# Editing an antibody Fv against a cupin domain protein

The target is a cupin domain-containing protein from Alphaproteobacteria: MPSIRTLRLLSIALDVPISYFFETSDPADVQRYIVRKNSRRLLRLTASGVVKEALTPEGKGQLELYELTLNPGASSGTDFLQHTGEKAGYILSGRLRLWLDNQAHLLEAGDSFRFPSIVPHMFDNPTQQPSRVIWVTTLRQTDSPAG

The starting Fv, numbered sequentially along each of VH and VL: VH: DVQLQESGPSLVKPSQTLSLTCSVTGDSITSDESSWIRKFPGNRLEYMGYVSSSGIADYNPSLKSRISITRDTSKNQYYLDLNSVTTEDTATYYCANNQLTYWGQGTLVTVSA VL: DIVLTQSPATLSVTPGNSVSLSCRASQSIRFLVHWYQQKSHESPRLLIKAAKTLNSGIPSRFSGSGSGTDFTLSINSVETEDFGMYFCQQDKMLPATFGGGTKLEIK

All structures and binding effects here, however plausible, are computed predictions rather than measurements.

## CDR-H1, CDR-H2 and the region around CDR-L2

The VH E33→Y + S53→A + I56→E mutant's affinity is estimated to be higher than that of the starting design. In CDR-H1, E33 only grazes target L106, whereas Y33 packs against it, and an aromatic ring suits a leucine better than a carboxylate does. In CDR-H2, A53 and E56 make only faint contacts. This comparison cannot divide the credit, and all three edits enter the running best.

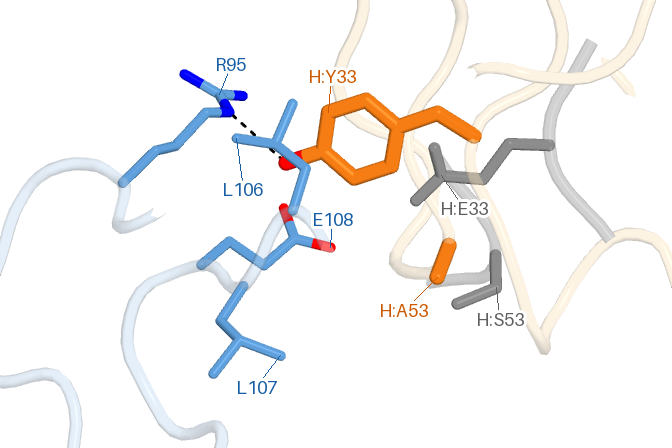
VH E33→Y + S53→A near target R95, L106 and E108, with old side chains gray, new ones orange and target residues blue. Each close-up shows one of several predicted models, with close polar atoms joined by dashes; the description keeps to bonds found in a majority of the models.

Computed for VL T53→N: essentially unaltered binding. Either small polar side chain merely brushes target N102 from CDR-L2, so little seems to be at stake. T53 stays.

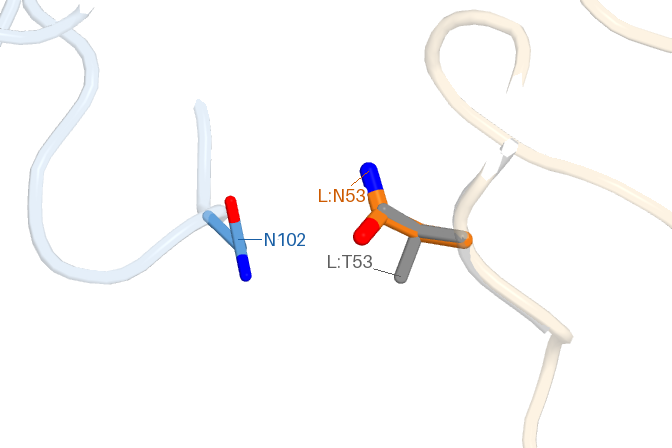
VL T53→N near target N102.

VL K49→R + D91→T leaves the predicted hold on the target looser than the running best's. Framework position 49 hardly reaches target N102 with either side chain. In CDR-L3, T91 keeps the backbone hydrogen bond to target R97 but lacks the charge for aspartate's salt bridge, the likelier cause of the decline. Neither edit is kept.

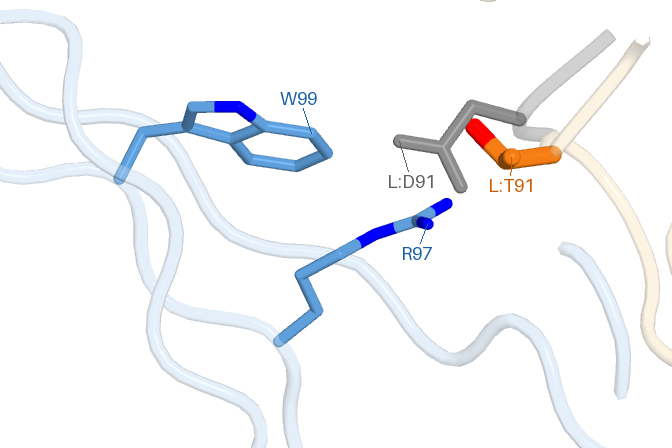
VL D91→T beside target R97 and W99.

## VH and the strands carrying target R95 and E108

For VH Y50→R, the computed verdict is a large loss. Y50, in CDR-H2, both hydrogen-bonds to target R95 and packs against it. The mutant yields no reliable bound structure, so its contacts are unknown, though a positive charge facing an arginine is a plausible problem. Y50 stays.

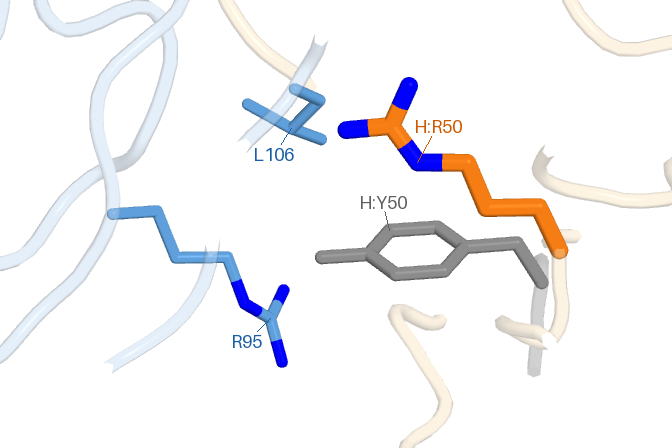
VH Y50→R with target R95 and L106.

For the VH Y33→E mutant, predicted affinity declines. Restoring glutamate removes the packing on target L106 and puts no stable contact in its place. This isolates one of the opening edits and supports a contribution from Y33, which is retained.

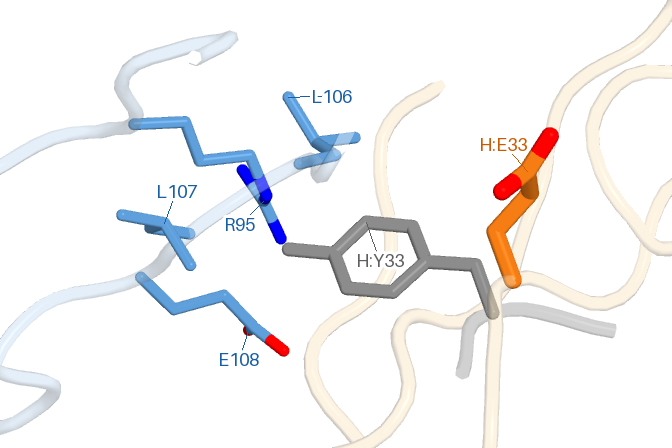
VH Y33→E near target R95, L106 and E108.

For VH Y50→K, modelled binding is lower. Lysine gives up both interactions with target R95 and only skims L106, while VL F31 loses its packing on target F80. Both basic replacements thus trail the tyrosine, suggesting that R95 prefers a neutral ring with a hydroxyl. Y50 again stays.

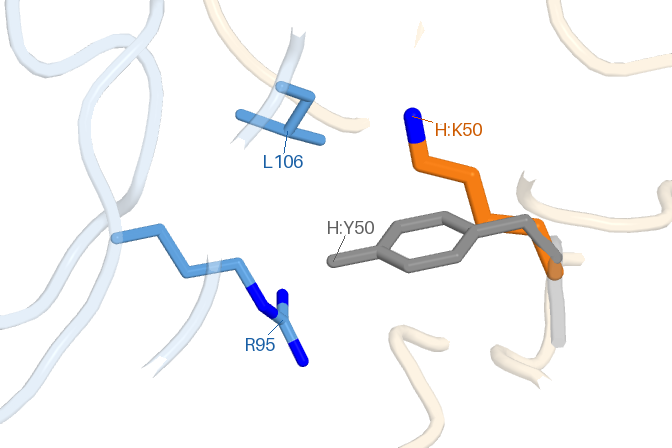
VH Y50→K with target R95 and L106.

The VH S52→D + S54→Y mutant's affinity is estimated to be far below that of the running best. Both CDR-H2 serines hydrogen-bond to target E108, and those bonds disappear. D52 gains a salt bridge to target R95 but sits close to the like charge of E108. Y54 packs on target E108 and D111 and hydrogen-bonds to the latter. The new contacts apparently cannot make up for disturbing E108, and both edits are dropped.

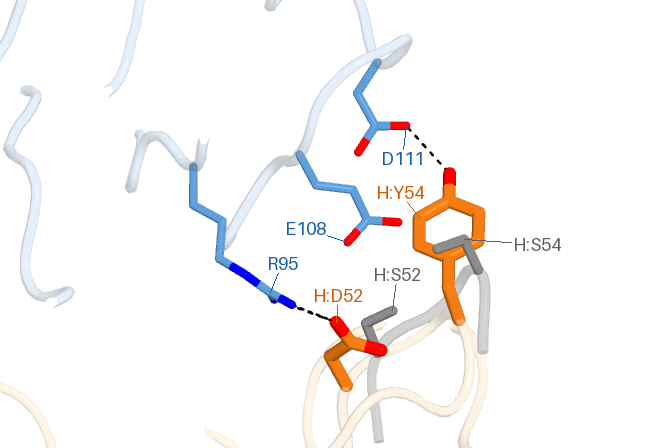
VH S52→D + S54→Y among target R95, E108 and D111.

## CDR-L3 and CDR-L1

Computed for VL M93→F: tighter binding. Methionine in CDR-L3 rests on target loop residues P72, G73 and P126, while phenylalanine rests on P72, G73 and Q128. A flat, rigid ring may fit this proline and glycine surface better. Elsewhere, VL R30 and VH Q99 gain hydrogen bonds to the target backbone, and VL L94 loses one to Q128. F93 joins the running best.

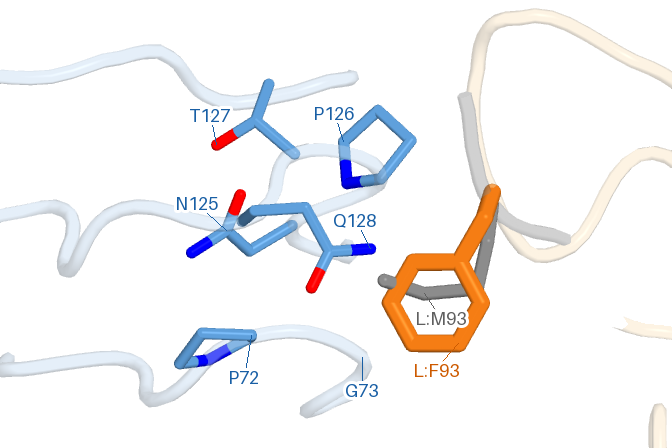
VL M93→F against target P72, G73, P126 and Q128.

VL R30→H + F31→Q + D91→G is predicted to loosen the hold on the target. In CDR-L1, H30 packs on target T78 but forfeits arginine's salt bridge to D124 and its hydrogen bond to the G73 backbone. Q31 scarcely meets target T78 and M122, where phenylalanine packs. G91 keeps the backbone bond to target R97 without the salt bridge. Any of these losses could matter, and the edits are discarded.

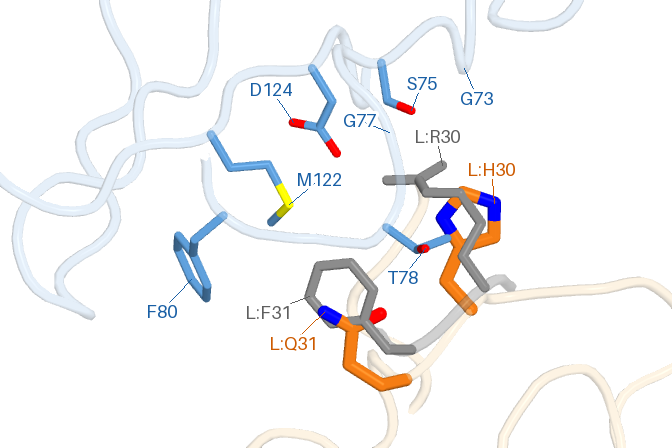
VL R30→H + F31→Q near target G73, T78, M122 and D124.

## The VH loops along target N102 to E108

For VH S52→T, the computed verdict is a gain. Threonine preserves the hydrogen bond to target E108 and also packs against it, although VH Y50 loses packing on target L106. The extra methyl probably adds contact without the charge that aspartate brought here. T52 is carried forward.

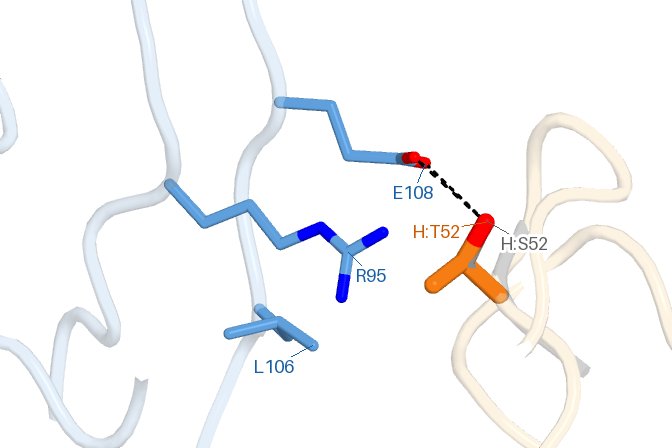
VH S52→T beside target R95, L106 and E108.

For the VH D32→E + VL K92→N mutant, predicted affinity declines sharply. In CDR-H1, the longer E32 still packs on target H105 but trades a hydrogen bond to the L106 backbone for one to H105. In CDR-L3, N92 replaces lysine's glancing contacts with a backbone hydrogen bond to target R97. VL R30 also shifts from target G73 to G77 and comes near the like-charged R97. That rearrangement may be costly, but neither edit can be singled out, and neither is kept.

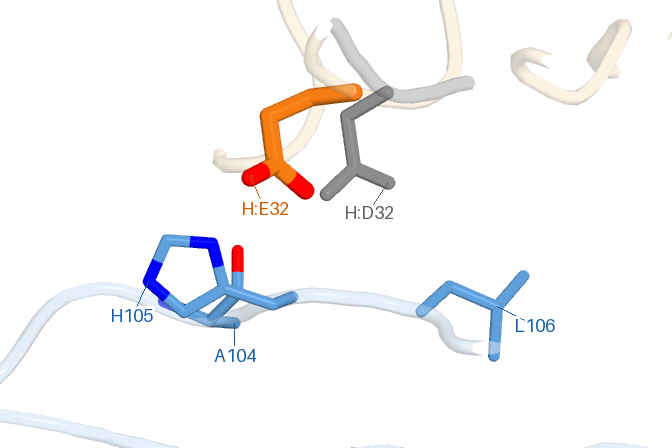
VH D32→E alongside target A104, H105 and L106.

For VH A53→F, modelled binding is much lower. Alanine only brushes target E108, and phenylalanine finds no lasting contact. The contacts do not explain so large a drop, though the bulky ring might disturb CDR-H2. A53 stays.

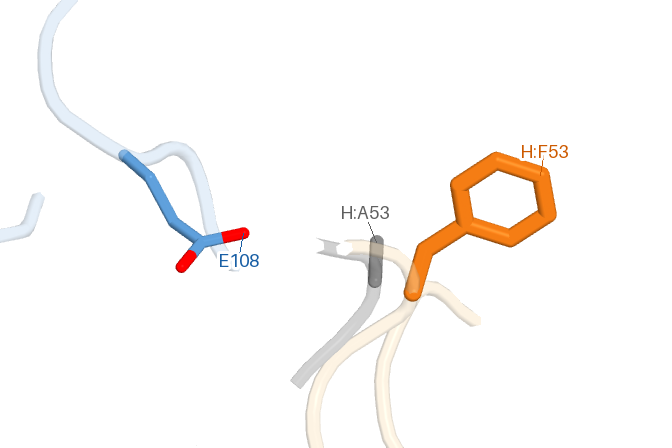
VH A53→F near target E108.

The VH Q99→L + VL L32→T + VL F93→Y mutant's affinity is estimated to be far lower than the running best's. In CDR-H3, Q99 hydrogen-bonds to the backbone of target N102 and A104, which a leucine side chain cannot do. The two VL edits add polarity where L32 packs on target W99 and F93 on the target loops. No dependable bound structure emerges, so the cause is unresolved, and all three are dropped.

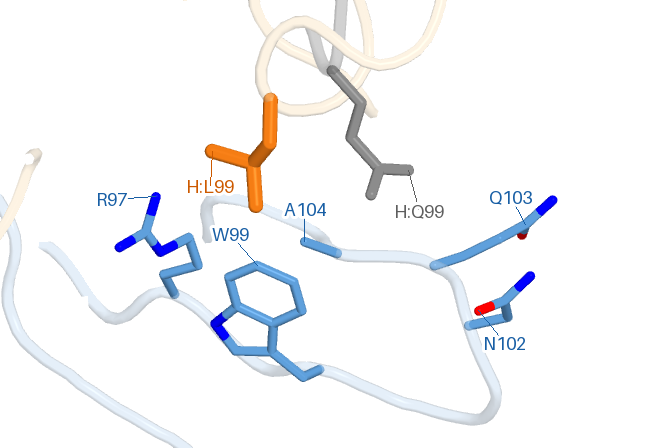
VH Q99→L near target W99, N102, Q103 and A104.

Computed for VH D32→N: about the same binding. Asparagine gives up packing on target H105 but keeps the hydrogen bond to the L106 backbone and adds one to that of A104. The negative charge therefore appears dispensable. With no clear gain, D32 remains.

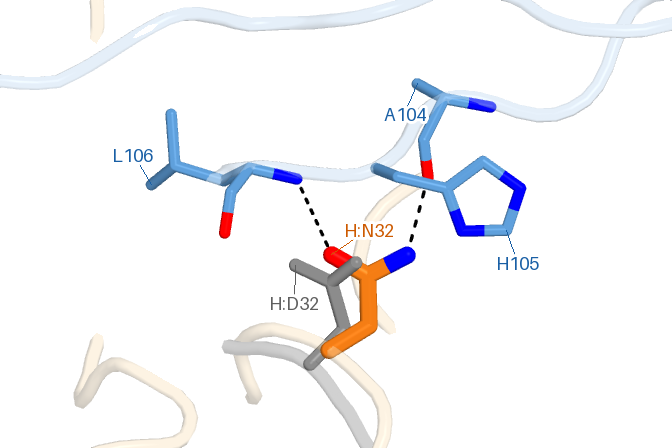
VH D32→N alongside target A104, H105 and L106.

## CDR-H2 and CDR-L3

VH S54→K + VL P95→L leaves the predicted hold on the target tighter. K54 loses serine's side-chain hydrogen bond to target E108 but keeps the backbone one. It also packs on E108, hydrogen-bonds to the A109 backbone and forms a salt bridge with D111. Elsewhere, VH D32 loses its contacts and VH D58 loses a salt bridge to target R95. A long, positive side chain suits this acidic patch and is the likelier contributor, since VL position 95 has no stable target contact either way. An indirect effect of L95 on CDR-L3 remains possible, and both edits are carried forward.

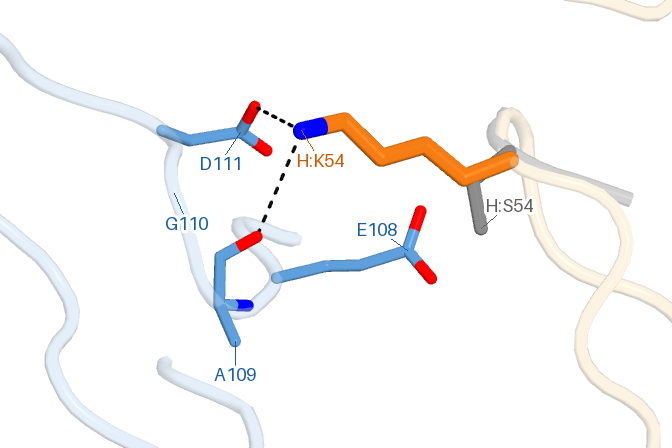
VH S54→K beside target E108, A109 and D111.

For VL L94→W, the computed verdict is a large loss. Tryptophan keeps leucine's packing on target L106 and P126 and its backbone bond to P126, and even reaches T127. However, VL F93 loses packing on P126, VH T52 loses packing on target R95, and VH K54 loses its backbone bond to target E108. The larger ring may push neighbouring loops out of place. L94 stays.

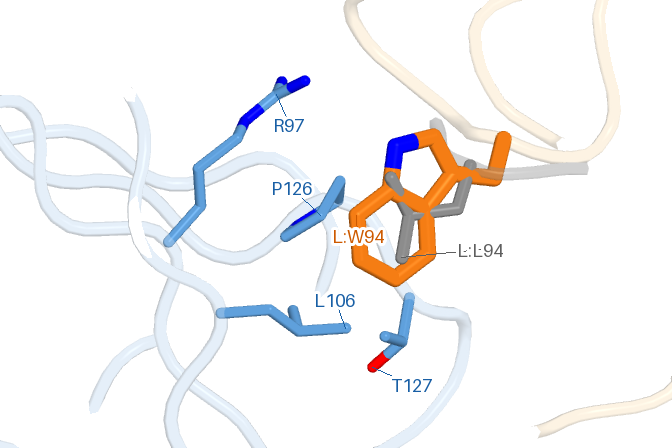
VL L94→W among target R97, L106, P126 and T127.

## The whole interface

The best design overall carries VH E33→Y + S52→T + S53→A + S54→K + I56→E and VL M93→F + P95→L. It is predicted to bind far better than the start, with a confidently modelled interface.

Its sequence is: VH: DVQLQESGPSLVKPSQTLSLTCSVTGDSITSDYSSWIRKFPGNRLEYMGYVTAKGEADYNPSLKSRISITRDTSKNQYYLDLNSVTTEDTATYYCANNQLTYWGQGTLVTVSA VL: DIVLTQSPATLSVTPGNSVSLSCRASQSIRFLVHWYQQKSHESPRLLIKAAKTLNSGIPSRFSGSGSGTDFTLSINSVETEDFGMYFCQQDKFLLATFGGGTKLEIK

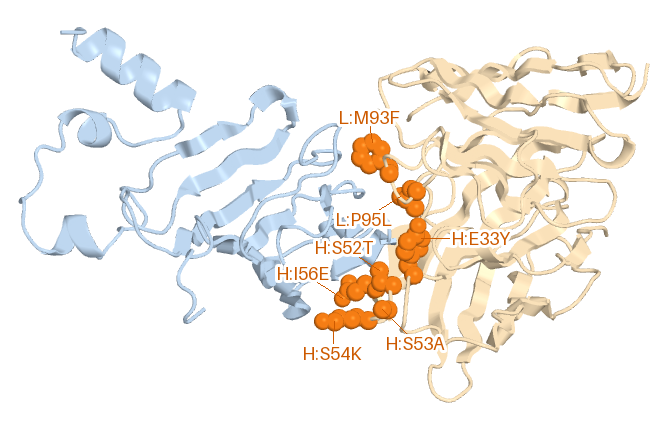
The final complex, with the target pale blue, the binder pale orange and side chains that differ from the start as orange spheres.

On VH, the predictions favor tyrosine at 33 over target L106, tyrosine at 50 against R95, and threonine at 52 to bond and pack with E108. Less certainly, they favor lysine at 54, reaching target D111.

On VL, they favor phenylalanine at 93 on the target loops around P72 and P126, with leucine beside it at 94. They also support keeping the salt bridges from R30 to target D124 and from D91 to target R97, and the packing of F31 on target M122 and L32 on target W99, although these positions are only tested in combinations.

The predictions disfavor glutamate at VH 33, a positive charge at VH 50, large rings at VH 53 or VL 94, and probably an acid at VH 52. A new contact seems worthwhile only when it spares the important ones around it.